# Substitutions in a minibinder against a DUF6152 family protein

The target is a DUF6152 family protein.

Target sequence: MLRKFLIGSALVAGAIVSLAQPALAHHSFAMFDMKKNIKLKGTVRQFQWTNPHVFIELLVRDPSGKMVNWSIEAGAPNILTRQGWKRSIFTPGEQLEIELHPLRSGAPGGAIVSVRKADGTLING

Starting binder sequence: LKKVIMLIDAIILLPIKLTQYAIAKRKKAANPGPNEPLDREIRVLYAEIAFLKTAVKEDIPSIIKDIKEAQ

In silico complex, binder last:
């Protein structure tokens, strides 16, 4: 019993370390299901303008009506700046519709495709 | 039925979040100056309140429409 528990703990820890390594550029796309596109409506919780990737933390209602945080990855700041993004482009409390490629795991998150602001403005990721 | 449950949840949570927001704002006013944990709490609460307000605003007309279509 104790050996099975220790083995299970090592596998979980190893999986966590492996998932943490997707910070390497080639591994980030393996996490996302690039064949699926979904659209989410939600409220900006936080906009993280960081390297190597920018993140939109979006509050979304799940099918049961509960508030769920989605972590949506975008490109690097220098790339996004050339596309017209800036640190102030999204603010907490703002309503957005985001198209994204979801995580393969089913966890709440994905890779950005586009953002539509409440005024109808479309922003490509 | 899901929409009504979702609306009730938002109605219950909204006063709770508003109270928490008011408390956090009073704490900040009493001790202004850098306090990133408190400032983050205020920003998160503001966003959660905005989320819940939007959910209520959208759920009520949607429920009325469903009732009318069921008649």
């Amino acid at each position: 019993m104790l050996r099975k528990f220790l083995i299970g703990s090592a596998l979980v820890a190893g999986a966590i370390v492996s998932l943490a390594q997707p910070a390497l550029a080639h591994h980030s796309f393996a996490m996302f299901d690039m064949k699926k596109n979904i659209k989410l409506k939600g409220t900006v919780r936080q906009f993280q303008w960081t390297n190597p990737h920018v993140f939109i933390e979006l509050l979304v209602r799940d099918p049961s009506g509960k508030m769920v945080n989605w972590s949506i990855e975008a490109g690097a700041p220098n790339i996004l700046t050339r596309q017209g993004w800036k640190r102030s482009i999204f603010t907490p409390g703002e309503q957005l519709e985001i198209e994204l490629h979801p995580l393969r795991s089913g966890a709440p998150g994905g890779a950005i495709v586009s953002v539509r602001k409440a005024d109808g403005t479309l922003i490509n990721g | 039925l899901k929409k009504v449950i979702m609306l009730i949840d938002a109605i219950i949570l909204l006063p709770i979040k508003l109270t928490q927001y008011a408390i956090a704002k009073r704490k900040k006013a009493a001790n202004p100056g850098p306090n990133e944990p408190l400032d983050r709490e205020i920003r998160v609460l503001y966003a959660e309140i905005a989320f819940l307000k939007t959910a209520v605003k959208e759920d009520i007309p949607s429920i009325i429409k469903d009732i009318k279509e069921a008649q």

All structures and changes in binding described here are computed predictions, not laboratory measurements.

## Arginine 40 to glutamine, alanine 50 to glycine, phenylalanine 51 to alanine

Q: With these substitutions in the binder's second helix, is the candidate predicted to bind more strongly, more weakly or the same?

A: Much more weakly, with no reliable pose. In the starting binder, our first parent sequence, Phe51 rests against target Thr43, Leu59, Val60, Arg61 and Met67, while Ala50 meets target Gly93 and Arg40 grazes target Gln46. Losing the ring could empty that broad patch, and glycine may loosen the helix, but we cannot separate the effects.

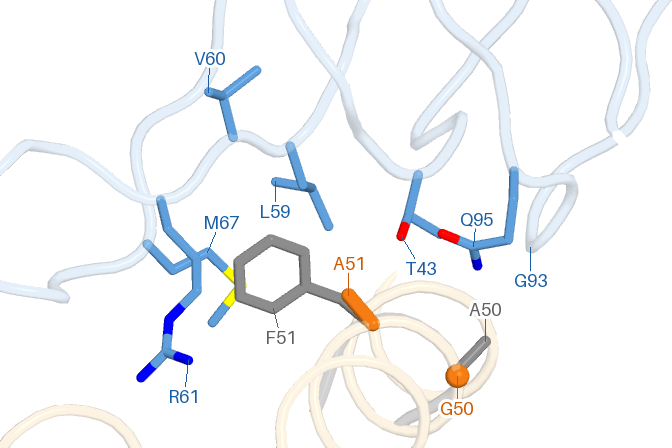
Phenylalanine 51 to alanine and alanine 50 to glycine, overlaid on the parent pose near target Thr43, Leu59, Arg61 and Gly93, with old side chains gray, new ones orange and target residues blue. Each close-up shows one of several predicted models, with close polar atoms joined by dashes; the discussion ignores those that don't recur across predictions.

## Alanine 55 to glutamine

Q: Would predicted binding suffer?

A: No, it holds about steady. Both side chains lie against target Arg61, so the extra length apparently fits without adding anything useful. We keep alanine.

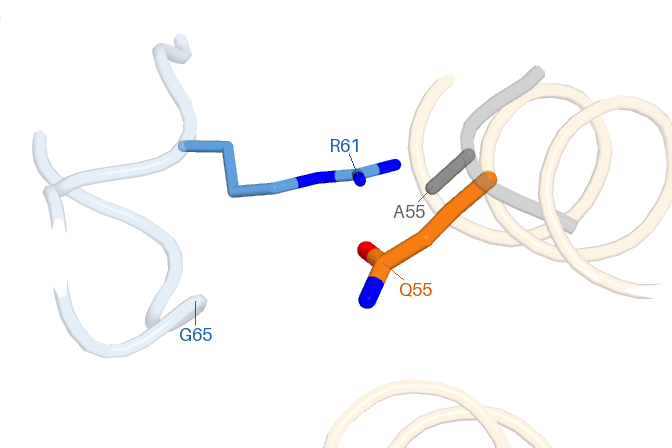
Alanine 55 to glutamine, near target Arg61 and Gly65.

## Arginine 40 to leucine, alanine 47 to glutamate, alanine 50 to leucine

Q: For modelled binding, is this an upgrade or a downgrade?

A: A large downgrade, leaving no dependable pose. The parent's Ala47 and Ala50 sit against target Arg45 and Gly93, respectively. Larger side chains may crowd those spots, though the loss of binder Arg40 could also be responsible.

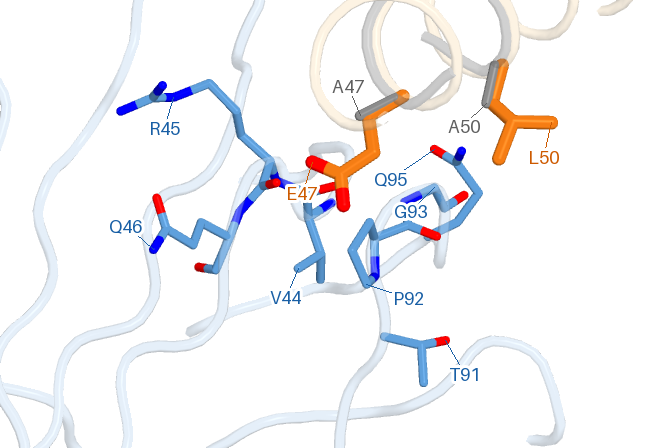
Alanine 47 to glutamate and alanine 50 to leucine, overlaid on the parent pose near target Arg45 and Gly93.

## Lysine 2 to isoleucine, methionine 6 to leucine, alanine 47 to proline

Q: Are these substitutions likely to strengthen binding?

A: No, predicted binding is far weaker and the placement uncertain. In the parent's first helix, Lys2 brushes target Pro63, while Met6 touches target Gly65 and Arg61, making a backbone hydrogen bond to the latter. Proline at binder position 47 is a plausible culprit, since it cannot donate the hydrogen bond a helix needs, but it is not tested alone.

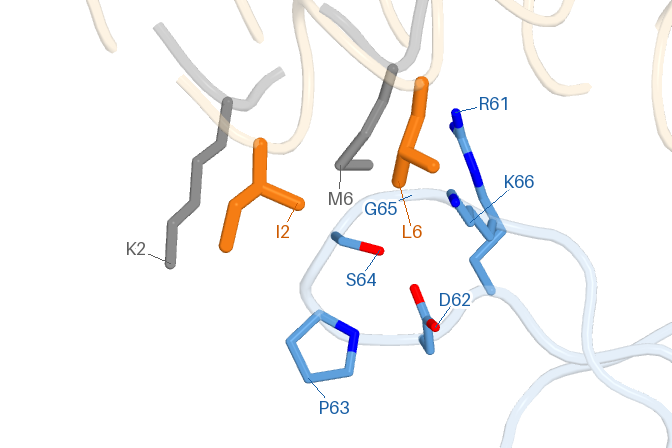
Methionine 6 to leucine and lysine 2 to isoleucine, overlaid on the parent pose near target Arg61, Pro63 and Gly65.

## Arginine 40 to tyrosine

Q: Where does this candidate belong: stronger binder, weaker binder or no change?

A: A much weaker binder in the prediction, without a settled pose. Binder Arg40 only skims target Gln46, so its contacts do not explain the loss. Still, one change here is enough, which cautions us against blaming the other positions in earlier candidates that also replace Arg40.

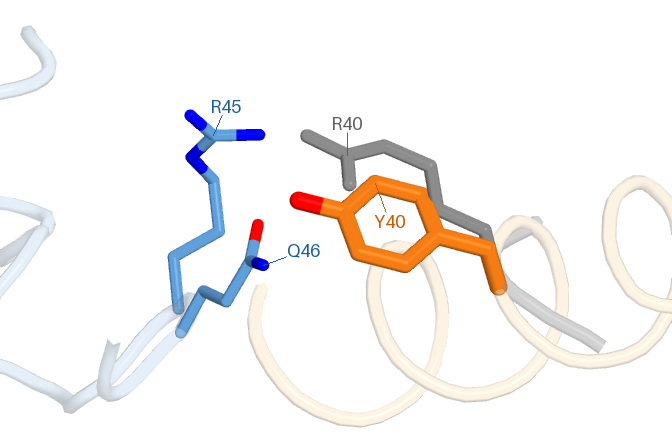
Arginine 40 to tyrosine, overlaid on the parent pose near target Arg45 and Gln46.

## Arginine 43 to valine

Q: If we make this substitution, is binding expected to suffer?

A: No, it is predicted to improve. Binder Arg43 hardly reaches target Pro92, whereas valine sits against it. A compact nonpolar group plausibly suits the proline ring, even though binder Tyr46 loses contact with target Gly93. This candidate becomes the parent sequence.

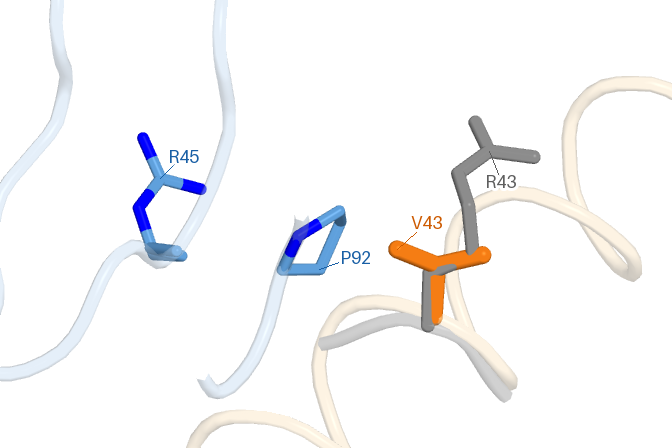
Arginine 43 to valine, near target Arg45 and Pro92.

## Valine 44 to glutamate

Q: Is this an upgrade or a downgrade for predicted binding?

A: A steep downgrade. Binder Val44 lies against target Arg45, and glutamate forms a salt bridge with that same residue. Pairing the charges apparently fails to repay the loss of nonpolar contact and the cost of taking a carboxylate partly out of water. Valine stays.

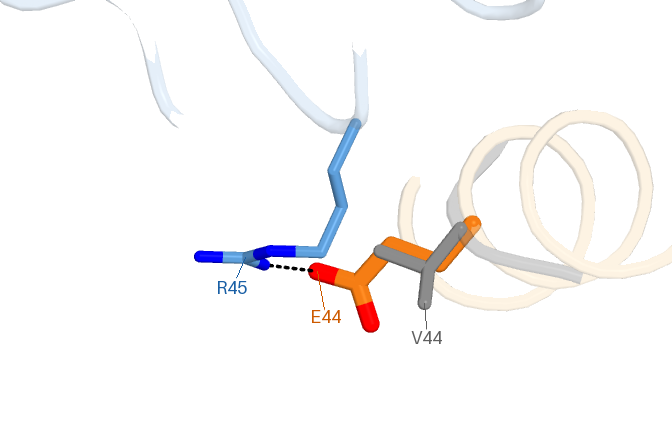
Valine 44 to glutamate, beside target Arg45.

## Alanine 50 to valine, threonine 54 to isoleucine, serine 62 to glutamate

Q: Is this combination likely to strengthen binding?

A: Yes, the prediction improves. Binder Val50 keeps alanine's contact with target Gly93 and also reaches target Thr43. Binder Ile54 gives up threonine's hydrogen bond to target Gln95 but stays against it, and binder Arg40 settles onto target Gln46. Position 62 has no lasting contact either way. Added nonpolar surface may explain the gain, though no single substitution can claim it. All three enter the parent sequence.

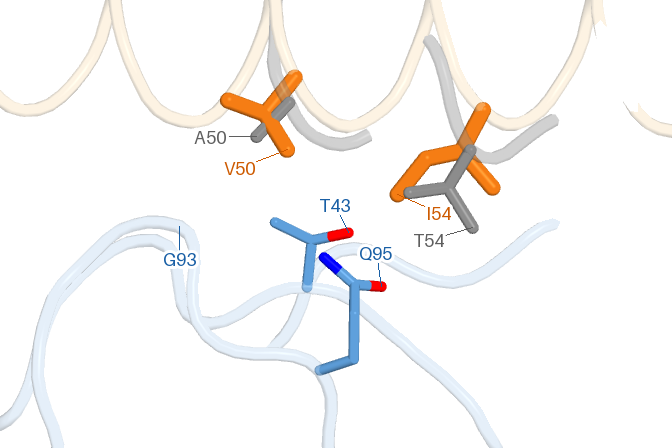
Alanine 50 to valine and threonine 54 to isoleucine, near target Thr43, Gly93 and Gln95.

## Valine 44 to glutamate in the updated parent

Q: In this setting, is predicted binding stronger, weaker or unchanged?

A: Far weaker again, now without a credible pose. Binder Val44 here touches both Arg45 and Gln46 of the target. Seeing the loss in two backgrounds supports the inference that this spot prefers nonpolar packing to a negative charge.

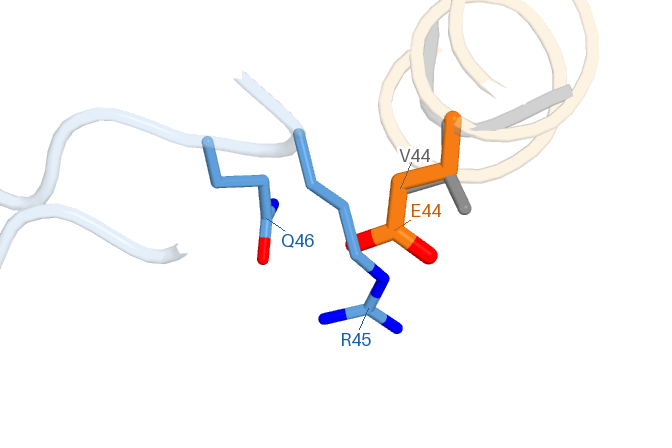
Valine 44 to glutamate, overlaid on the parent pose near target Arg45 and Gln46.

## Glutamate 41 to lysine

Q: Would reversing this charge hurt modelled binding?

A: No, it stays about level. Although position 41 is on the binder's second helix, neither side chain keeps contact with the target, which may be why its charge matters little. The parent keeps glutamate.

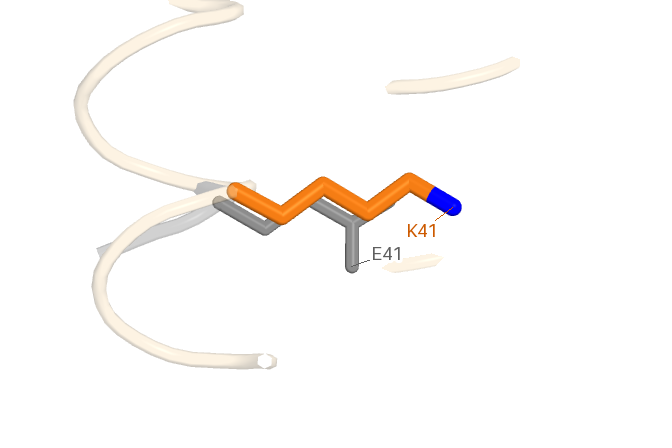
Glutamate 41 to lysine, with no target residue close enough to draw.

## Valine 4 to isoleucine

Q: Does the prediction make this an upgrade or a downgrade?

A: Neither; it is a sideways move. The extra carbon goes on the binder's first helix, at a position with no consistent target contact before or after. We retain valine.

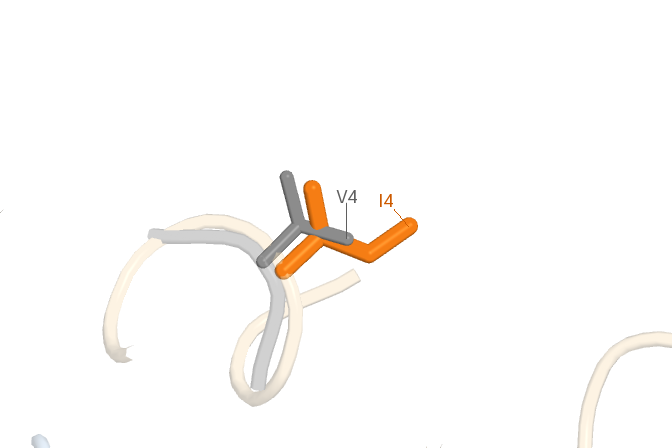
Valine 4 to isoleucine, with no target residue nearby.

## Alanine 47 to proline, glutamate 48 to aspartate, phenylalanine 51 to leucine

Q: Should we expect tighter binding?

A: No, the prediction is much weaker, with no trustworthy pose. The parent's Ala47 meets target Arg45, and its Glu48 lies along target Leu59 and Met67, beside the Phe51 patch. Aspartate shortens the reach, leucine covers less than the ring, and proline may bend the helix. Any of these could contribute.

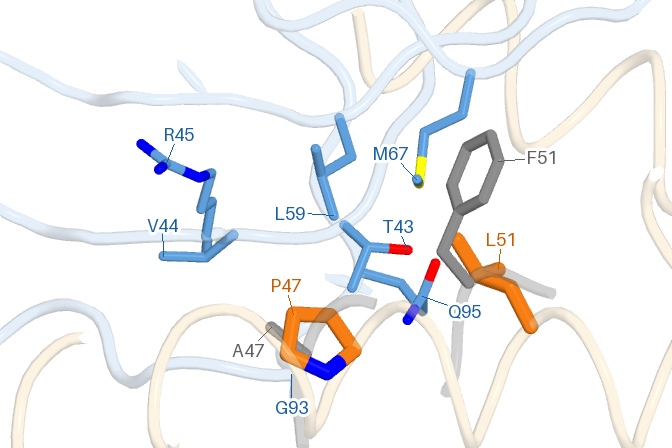
Phenylalanine 51 to leucine and alanine 47 to proline, overlaid on the parent pose near target Thr43, Arg45, Leu59 and Met67.

## Aspartate 9 to glutamate, glutamate 58 to isoleucine, aspartate 59 to leucine

Q: Which bin fits this candidate: stronger, weaker or no change?

A: Weaker by a wide predicted margin, and its position is unresolved. The parent's Asp59 forms a salt bridge with target Arg61, Glu58 grazes that arginine, and Asp9 just reaches target Lys66. Removing both acids near Arg61 may leave its charge unpaired, although their effects are not isolated.

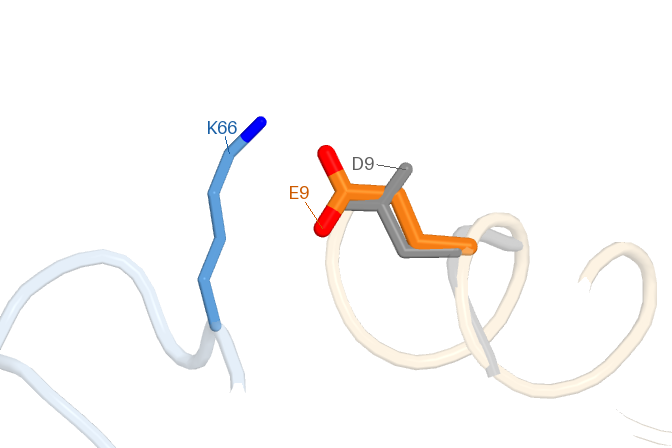
Aspartate 9 to glutamate, overlaid on the parent pose near target Lys66.

## Methionine 6 to alanine, alanine 10 to leucine, valine 43 to arginine

Q: Would these substitutions harm predicted binding?

A: No, it improves. Binder Ala6 keeps methionine's contact with target Gly65 but loses target Ser64, while Leu10 lightly touches target Arg61 and Gly65, where alanine had no steady contact. The restored binder Arg43 now rests on target Pro92, as valine did, and binder Ala47 joins it. Valine is therefore not essential there, though the source of the gain is unclear. We carry all three forward.

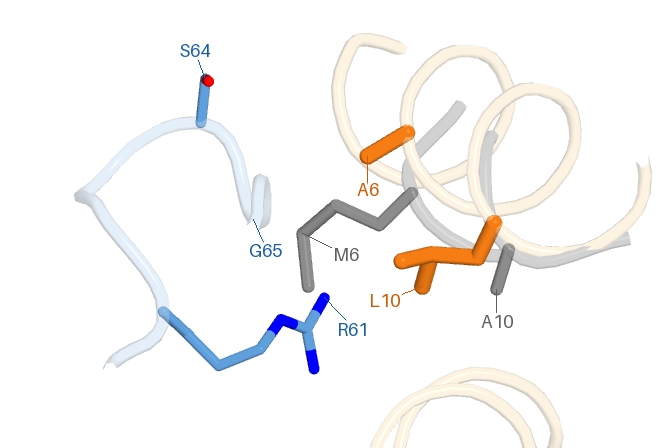
Methionine 6 to alanine and alanine 10 to leucine, near target Arg61, Ser64 and Gly65.

## Lysine 2 to aspartate, alanine 6 to tyrosine, leucine 13 to isoleucine

Q: Upgrade or downgrade, as modelled?

A: A large downgrade. Binder Tyr6 keeps alanine's contact with target Gly65, hydrogen-bonds to its backbone and reaches target Lys66. However, binder Asp9 loses a salt bridge to Lys66, and positions 2 and 13 lose their faint contacts with target Ser64 and Met67. The bulky ring may displace the first helix, but the other substitutions cloud that inference. The parent stands.

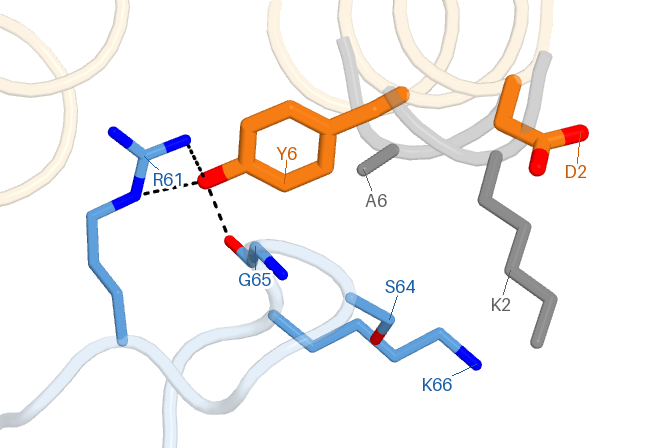
Alanine 6 to tyrosine and lysine 2 to aspartate, near target Ser64, Gly65 and Lys66.

## Proline 15 to isoleucine

Q: Is this likely to strengthen binding?

A: Yes, according to the prediction, although neither residue holds a contact with the target. Elsewhere, binder Leu52 gains target Met67 and binder Ala6 leaves target Gly65. Removing a proline may regularize the first helix and adjust how the second is presented. This becomes the parent sequence.

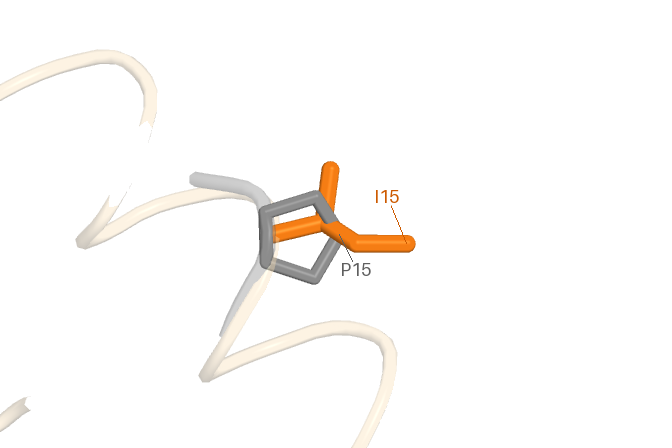
Proline 15 to isoleucine, with no target residue in drawing range.

## Glutamate 41 to lysine, alanine 55 to aspartate, isoleucine 60 to alanine

Q: Do we predict a stronger binder, a weaker one or no change?

A: A much weaker one, with no convincing pose. Of these binder positions, only Ala55 steadily touches the target, at Arg61. Lys41 was neutral alone in an earlier parent, so suspicion falls on the others. Glutamine was tolerated at 55, but aspartate adds charge near the binder's Glu58 and Asp59, and trimming Ile60 could weaken the binder's own fold.

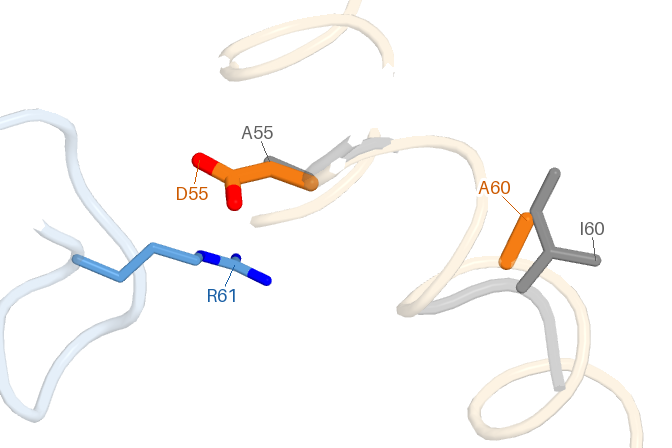
Alanine 55 to aspartate and isoleucine 60 to alanine, overlaid on the parent pose near target Arg61.

## What this target wants from a binder

The best design is the candidate made by proline 15 to isoleucine, which also carries Ala6, Leu10, Val50, Ile54 and Glu62. Its predicted binding is far better than the starting binder's, and its interface is modelled with confidence.

Final sequence: LKKVIALIDLIILLIIKLTQYAIAKRKKAANPGPNEPLDREIRVLYAEIVFLKIAVKEDIPEIIKDIKEAQ

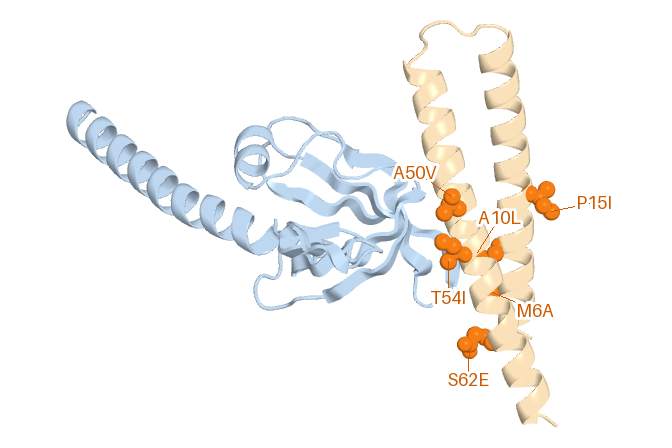
The final complex, with the target pale blue, the binder pale orange and side chains that differ from the start as orange spheres.

The predictions favor a binder whose second helix carries the interface across the target's strands. At the center, the aromatic Phe51 covers target Thr43, Leu59, Val60, Arg61 and Met67, flanked by binder Glu48 and Leu52 on Met67. Branched nonpolar residues suit the surrounding sites: Val44 on target Arg45 and Gln46, Val50 on target Thr43, and Ile54 on target Gln95.

Toward one end, binder Arg40 lies on target Gln46, Arg43 and the small Ala47 meet target Pro92, and Tyr46 meets target Gly93. Toward the other, Ala55 sits against target Arg61, while the acidic Glu58 and Asp59 form salt bridges with it.

The predictions argue most directly against glutamate at binder position 44, tyrosine at 40 and proline at 15. Evidence from combined substitutions also discourages shrinking Phe51, placing proline at 47 or removing the acids at 58 and 59. A new salt bridge or hydrogen bond does not by itself ensure better predicted binding.